An aspartate, exposed on a helix among leucine and isoleucine side chains, marked the site studied on this target, an Asn/Gln amidotransferase domain-containing protein from the Cyanobacteriota/Melainabacteria group. All structures and binding outcomes were computed, and none was measured.

Target sequence: MRTQIRKKEWSPAREIMPLILGKELGDDLSEKEISKLELFEAGLKNGIKKDDTIEAAVTKIVKLALAAEFGPSLVKAQGAAQMVATITRAIMGDAKLRKQALIIIDRLSNE

Starting nanobody sequence: EVQLVESGGGVVQPGRSLRLSCAASGFSISLYRMHWVRQAPGKGLEWIGNIRFVGRLNYNPSLKSLVTISRDDSTNTLYLQMNSLRAEDTAIYYCARALRIGPMRPGDFHYLDSWGKGTLVTVSS

In silico complex, binder last:
């Protein structure tokens, strides 16, 4: 996991974090950025379950991305659930964003 | 609202090929994982394969050399090409949609949330 992110190989974190956070990742990641991507990827590995619906999986991905980028306290704060739901709805309501999220979910299920 | 209608089944001779179609309405097949499943007389469901969002294909290893799945996004239609048909390929063939991210392998069909009514293929001399 950590080796893939450092070598700029494909990883779920490198593909999906720009989608959710609306920011681009450079080729040369700082140690801080690598740590955030590793936290996010570990969360995906443990948190996305086969019984999840696609919408539930996207909701979890949004929560994990926000927690990784801004800290776990953000997603535990009052109003966080509504913020997560708003971002999830925006992704699911946009055909391009929804398609990109689905591609990533497919790759995560490729064991 | 959501409908899946299979067609193209019928009686065919052993060794021949057949292409089944699944017309989808109420949703875009490019945004969901789509599956083919069959059920031979007196037997359980057998997963044939699926096509993922980006067109990536997965097949039951025992059927991989005999089948090809494809889709046409412009007509919202899923296809199953079957070659070198044998008597044991006699079955009702279903297309199905997955809403859940569950397993890509056979044996766990509860993750297929929408099913067609099926099309019968009979391989007979």
């Amino acid at each position: 996991m950590r080796t893939q992110i450092r070598k700029k190989e494909w990883s779920p974190a490198r593909e999906i974090m720009p989608l959710i956070l609306g920011k681009e990742l450079g080729d040369d990641l700082s140690e801080k950025e690598i740590s955030k991507l590793e936290l996010f990827e570990a969360g995906l590995k443990n948190g996305i379950k086969k019984d999840d619906t696609i919408e539930a999986a996207v909701t979890k991905i949004v929560k994990l991305a926000l927690a990784a980028e801004f800290g776990p306290s953000l997603v535990k704060a009052q109003g966080a659930a509504q913020m997560v739901a708003t971002i999830t709805r925006a992704i699911m309501g946009d055909a391009k964003l929804r398609k990109q999220a689905l591609i990533i979910i497919d790759r995560l299920s490729n064991e | 609202e959501v409908q899946l209608v299979e067609s193209g089944g019928g009686v065919v001779q052993p060794g021949r090929s057949l292409r089944l179609s699944c017309a989808a309405s109420g949703f875009s097949i490019s945004l969901y994982r789509m599956h083919w499943v069959r059920q031979a007389p007196g037997k359980g469901l057998e997963w044939i394969g699926n096509i993922r969002f980006v067109g990536r294909l997965n097949y039951n290893p025992s059927l991989k050399s005999l089948v090809t799945i494809s889709r046409d996004d412009s007509t919202n239609t899923l296809y199953l090409q079957m070659n070198s048909l044998r008597a044991e390929d006699t079955a009702i063939y279903y297309c199905a949609r997955a809403l859940r991210i569950g397993p890509m392998r056979p044996g766990d069909f509860h993750y297929l949330d929408s099913w067609g009514k099926g099309t019968l293929v009979t391989v007979s001399s």

Numbering ran sequentially along each chain, without an antibody scheme. Each variant was made from the baseline, the best design up to that point.

The first edit, Y111Q, lay in CDR3. The starting binder had no reliable placement on the target, so the contacts of its Tyr111 were unknown. For Y111Q, predicted binding was higher, and the variant became the baseline. Gln111 made no consistent target contact, leaving the gain unexplained.

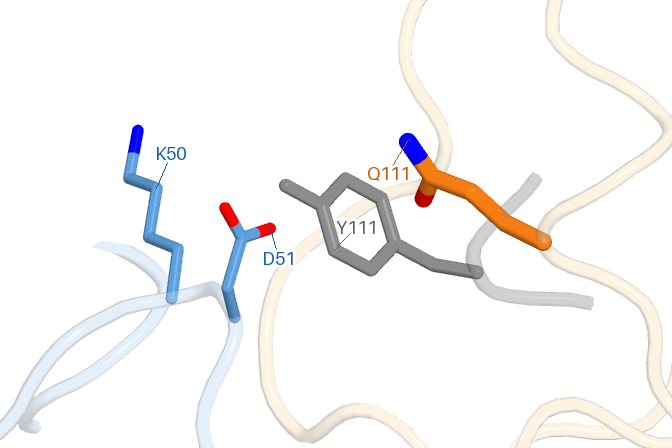
Y111Q is shown with the old side chain in gray, the new one in orange, and target Lys50 and Asp51 in blue. Only one of the repeated predictions is pictured each time, with dashes for its possible hydrogen bonds; the text counts only contacts that most of the models share.

F53Y added a hydroxyl to a CDR2 ring that rested against target Ile54, Leu102 and Asp106. This edit tended to worsen modelled binding. Tyr53 kept the same neighbors, and binder Arg52 gained contact with Asp106. The hydroxyl may have been costly to bury in this partly hydrophobic patch.

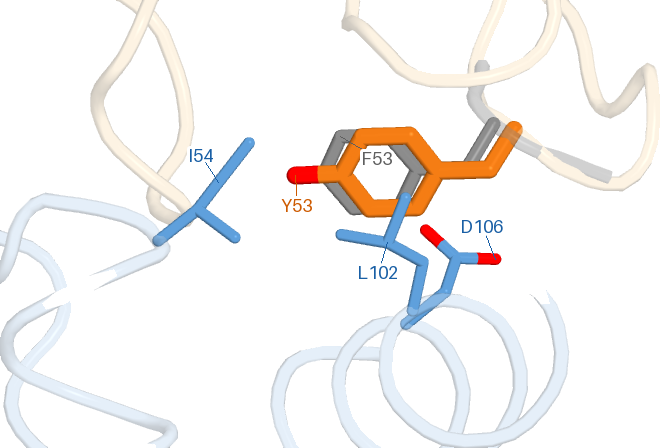
F53Y is shown with target Ile54, Leu102 and Asp106.

L99N put an amide in place of a CDR3 leucine that only grazed target Asp52, Thr53 and Ile54. The computed verdict was an impaired binder. Asn99 grazed the same residues, while binder Ile101 lost its packing against target Ser109 and binder Arg52 gained a salt bridge to target Glu111. Leucine perhaps helped to shape the loop.

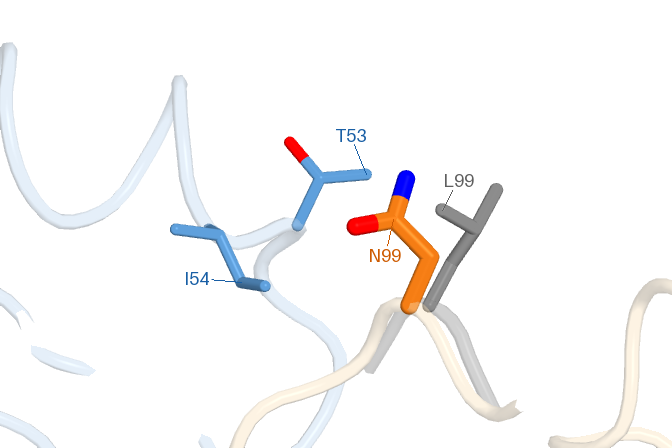
L99N is shown with target Thr53 and Ile54.

I101F+P103N changed two CDR3 residues. Ile101 had nestled among target Lys49, Lys50, Asp52, Ile54, Ala57, Ile105 and Ser109, its backbone hydrogen-bonded to Asp52 and Ser109, while Pro103 had touched Lys50. If tested, the variant was expected to come out far behind the baseline. No dependable pose emerged. The ring may have been too bulky, or the loop too loose without proline.

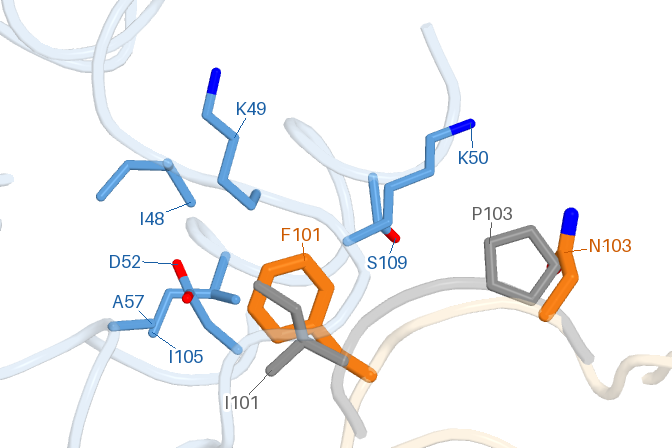
I101F+P103N is shown with target Ile48, Lys49, Lys50, Asp52, Ala57, Ile105 and Ser109.

R33S+V54W replaced a CDR1 arginine, salt-bridged to target Asp106 and hydrogen-bonded to Ser109, and a CDR2 valine lying against target Ile103. Per the model, the pair probably did not alter affinity, and it was not kept. Ser33 had no lasting contact, but Trp54 covered target Leu102, Ile103 and Asp106 and hydrogen-bonded to the aspartate, which also paired with binder Arg56. Binder Leu31 lost target Leu102, and binder Pro103 lost target Lys50. Gains and losses plausibly cancelled.

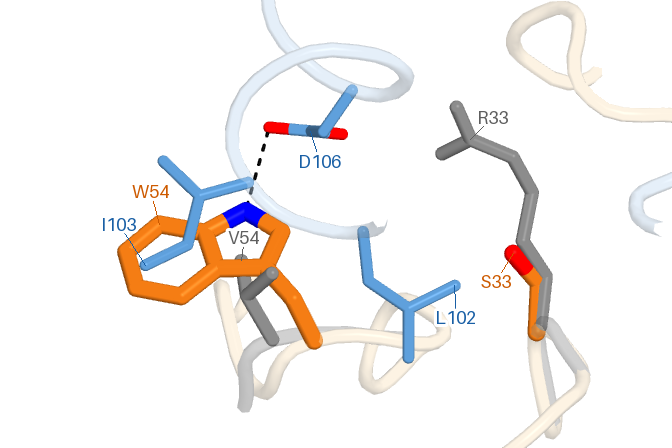
R33S+V54W is shown with target Leu102, Ile103 and Asp106, the old binder laid onto the new pose.

L31F+R100Q altered a CDR1 leucine touching target Arg98 and Leu102 and a CDR3 arginine touching target Asp51. For this pair, predicted binding was higher, and both edits entered the baseline. The new residues kept those partners. Binder Arg33 and Arg52 gained salt bridges to target Glu111, while Ile101 lost target Ser109 and Pro103 lost target Lys50. The new charge pairs may have helped, but neither edit could be credited alone.

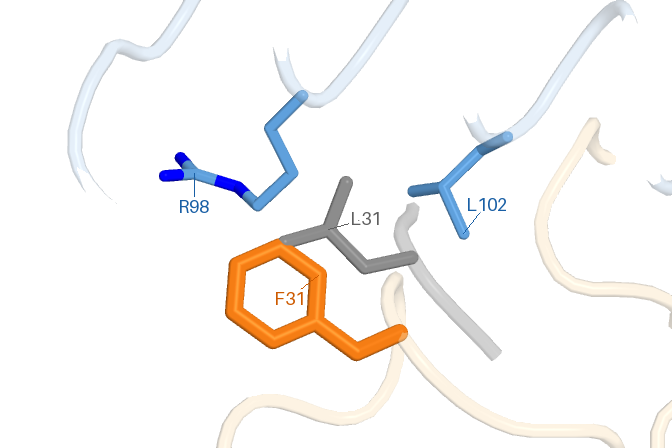
L31F is shown with target Arg98 and Leu102.

F31L+M104P restored leucine beside target Arg98 and Leu102 and replaced a CDR3 methionine that had no regular partner. The combination worsened modelled binding greatly, and the binder could not be placed with confidence. Proline restricts the backbone and may have distorted CDR3, although its effect was not isolated.

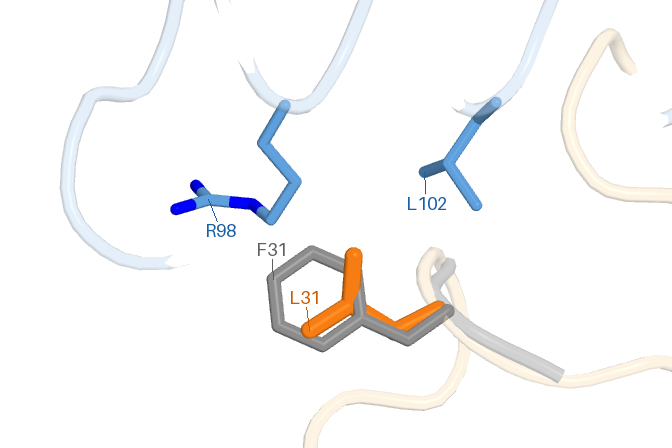
F31L is shown with target Arg98 and Leu102, the variant laid onto the earlier design's pose.

Q100G removed the CDR3 side chain that leaned on target Asp51. The predicted verdict was a severely impaired binder, with no well-defined pose. Both arginine and glutamine had supplied packing here, which glycine probably gave up while also loosening the loop.

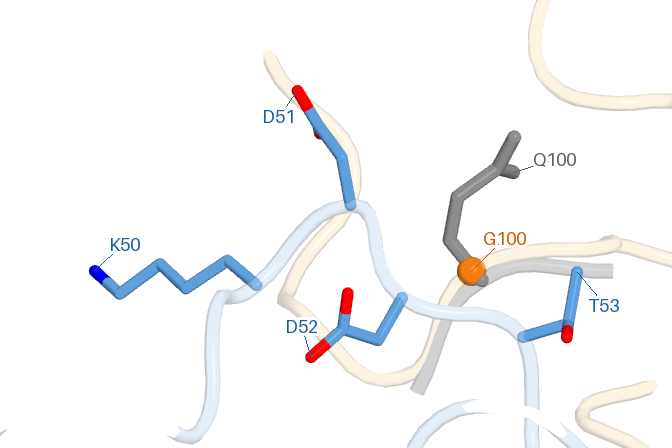
Q100G is shown with target Lys50, Asp51, Asp52 and Thr53.

R52N shortened and neutralized a CDR2 residue salt-bridged to target Asp106 and Glu111. In a test, it was expected to finish about level with the baseline, which stayed unchanged. Asn52 hydrogen-bonded to Asp106, and binder Pro103 lost contact with Glu111. A new salt bridge from binder Arg56 to Asp106 may have compensated.

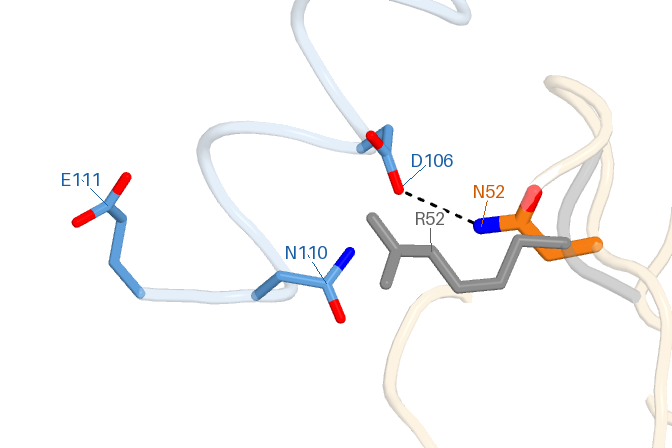
R52N is shown with target Asp106, Asn110 and Glu111.

R52K+G102K exchanged that same arginine and a CDR3 glycine whose backbone hydrogen-bonded to the backbone of target Lys50. Per the model, the pair probably lowered affinity sharply. No trustworthy complex was obtained. Lys52 preserved the charge, so crowding at position 102 was a plausible but unproven cause.

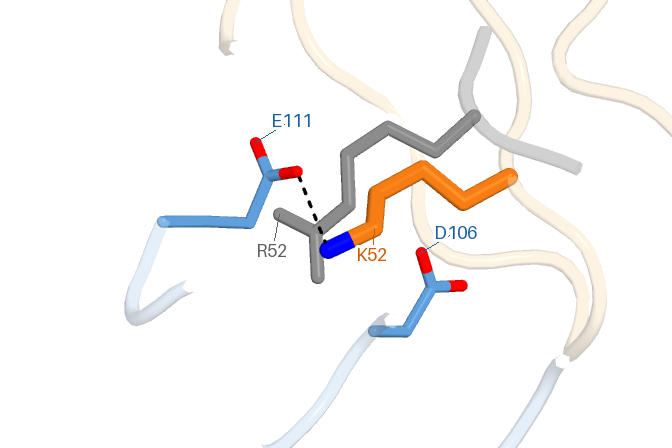
R52K is shown with target Asp106 and Glu111.

F31G stripped away the CDR1 ring that lay against target Arg98 and Leu102. For F31G, predicted binding was steady, and the baseline kept phenylalanine. Gly31 only brushed those residues and target Ile54, suggesting that the ring's packing contributed little.

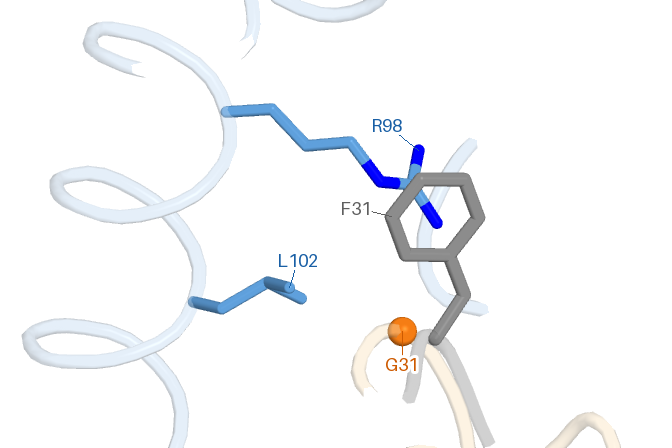
F31G is shown with target Arg98 and Leu102.

I101D+P103N put a charge where CDR3's Ile101 met target Lys49, Lys50, Asp52, Ile54, Ala57 and Ile105, and removed a proline now touching target Glu111. These edits worsened computed binding greatly and left no reliable pose. Aspartate probably suited the hydrophobic surroundings poorly, but P103N had accompanied both edits of Ile101 and could have caused either loss.

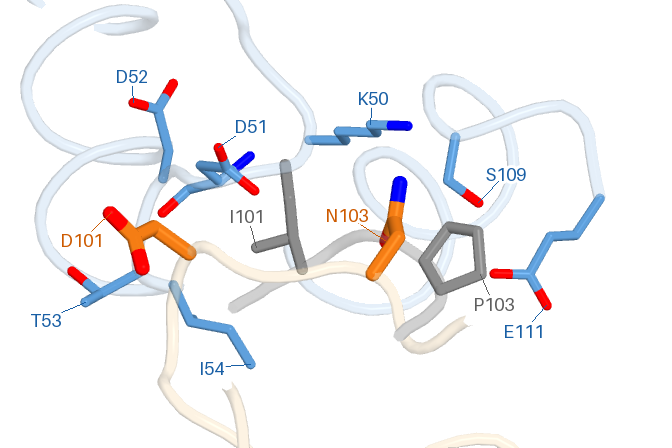
I101D+P103N is shown on the earlier design's pose with target Lys50, Asp51, Asp52, Thr53, Ile54, Ser109 and Glu111.

F31E+R105Y placed an acid beside target Arg98 and Leu102 and removed a CDR3 arginine salt-bridged to target Asp51. The modelled verdict was a severely impaired binder whose placement was uncertain. Since the ring at position 31 had seemed dispensable, the lost salt bridge or the added negative charge was the likelier cause.

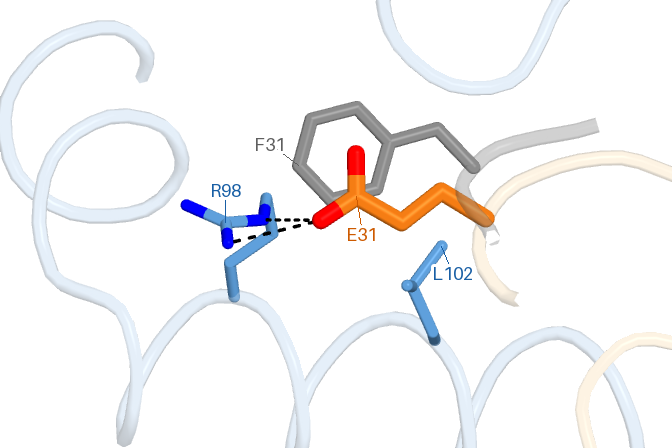
F31E is shown with target Arg98 and Leu102.

R52K+F53Y changed the CDR2 arginine paired with target Asp106 and Glu111 and the ring against target Ile54, Leu102 and Asp106. If tested, the variant was expected to trail the baseline by a wide margin. Tyr53 kept its neighbors, and binder Lys52 and Arg56 both paired with Asp106, but Glu111 lost its salt bridges to binder positions 33 and 52. That loss may have compounded the cost of the hydroxyl.

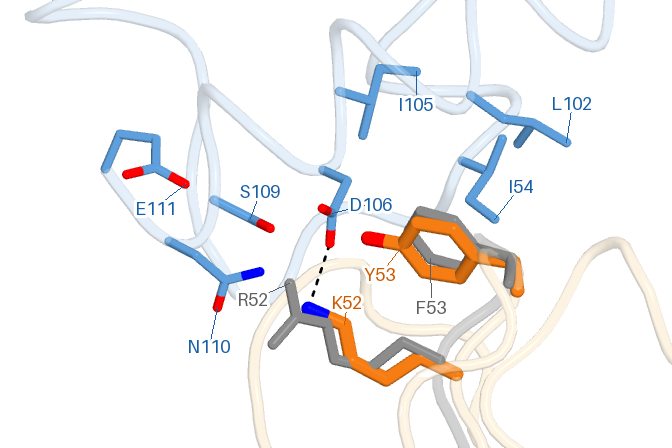
R52K+F53Y is shown with target Ile54, Leu102, Ile105, Asp106, Ser109, Asn110 and Glu111.

R33Y put an aromatic ring in place of the CDR1 arginine paired with target Glu111. Per the model, it probably lowered affinity steeply, and no convincing pose remained. Serine had been tolerated here alongside V54W, so rigid bulk may have mattered more than lost charge.

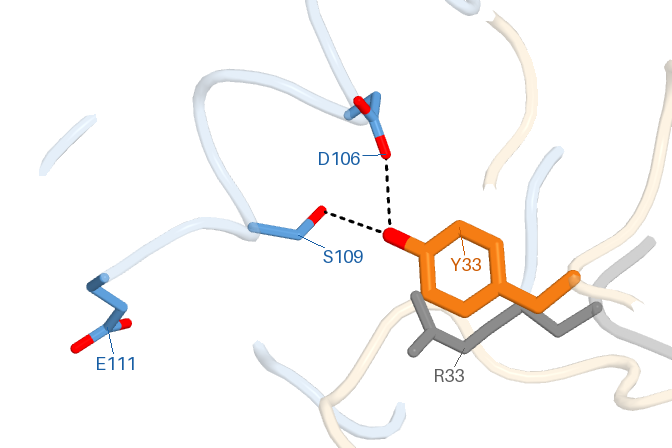
R33Y is shown with target Asp106, Ser109 and Glu111.

F31Q swapped the CDR1 ring beside target Arg98 and Leu102 for an amide. For F31Q, predicted binding was lower. Gln31 kept both contacts, but binder Arg33 and Arg52 lost their salt bridges to target Glu111, while Arg52 reached target Asn110 and Ile101 regained target Ser109. As glycine had been tolerated, this rearrangement seemed a better explanation than the missing ring.

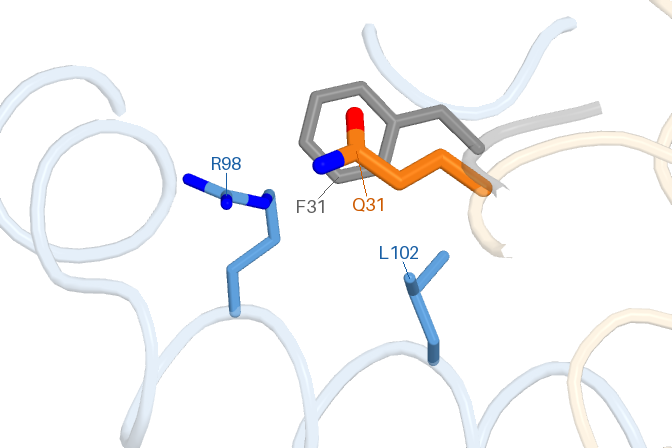
F31Q is shown with target Arg98 and Leu102.

F31L+R33N changed that same ring and the CDR1 arginine salt-bridged to target Glu111. The pair tended to improve modelled binding and became the baseline. Leu31 touched only target Arg98, and Asn33 had no persistent contact. Binder Arg52 left Glu111 and hydrogen-bonded to target Ser109, and binder Arg56 paired with target Asp106. Ile101 gained a backbone hydrogen bond to Ser109 but lost target Ala57. A smaller residue 33 may have let the CDR2 arginines settle against the helix, as also seen with R33S+V54W, though neither edit was tried alone.

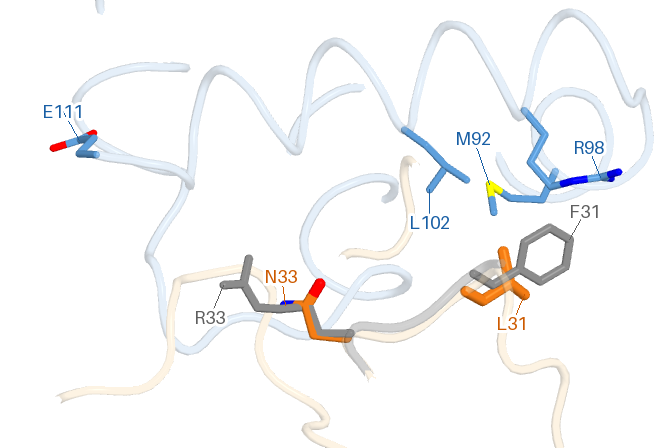
F31L+R33N is shown with target Met92, Arg98, Leu102 and Glu111.

This variant was the best overall. With Leu31 restored, it differed from the start by R33N+R100Q+Y111Q. It was predicted to bind far better than the starting design, through an interface modelled with moderate confidence.

Final sequence: EVQLVESGGGVVQPGRSLRLSCAASGFSISLYNMHWVRQAPGKGLEWIGNIRFVGRLNYNPSLKSLVTISRDDSTNTLYLQMNSLRAEDTAIYYCARALQIGPMRPGDFHQLDSWGKGTLVTVSS

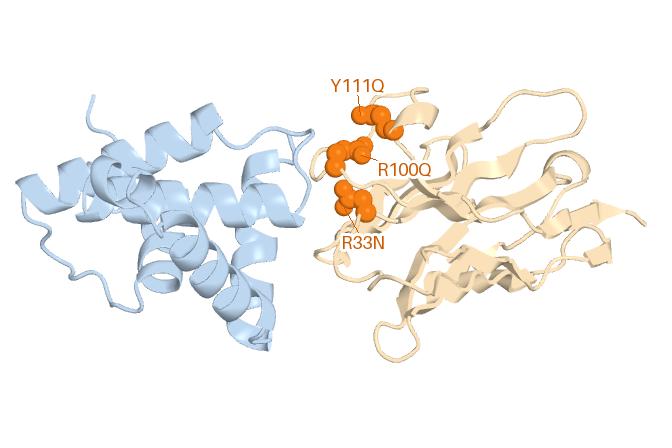
The whole final complex is shown with the target in pale blue, the binder in pale orange, and side chains that differ from the start as orange spheres.

The predictions favored a hydrophobic center bordered by positive charge. Binder Phe53 and Val54 covered the target helix around Leu102, Ile103 and Ile105, while binder Ile101 lay against target Ile54 and Ile105. The backbones of Ile101 and Gly102 hydrogen-bonded to the target loop carrying Lys50 and Asp52. Binder Arg52 and Arg56 paired with target Asp106, although asparagine had also served at 52, and binder Arg105 and Gln100 met target Asp51 with charge and packing respectively.

Elsewhere in the binder, the predictions favored leucine at 99, glutamine at 111 and, tentatively, a small polar residue at 33, while position 31 needed no ring. They disfavored tyrosine at 33 or 53, glutamine at 31, asparagine at 99 and glycine at 100. They also argued for leaving positions 101 to 105 intact, since every paired edit that reached into this stretch brought a large predicted loss.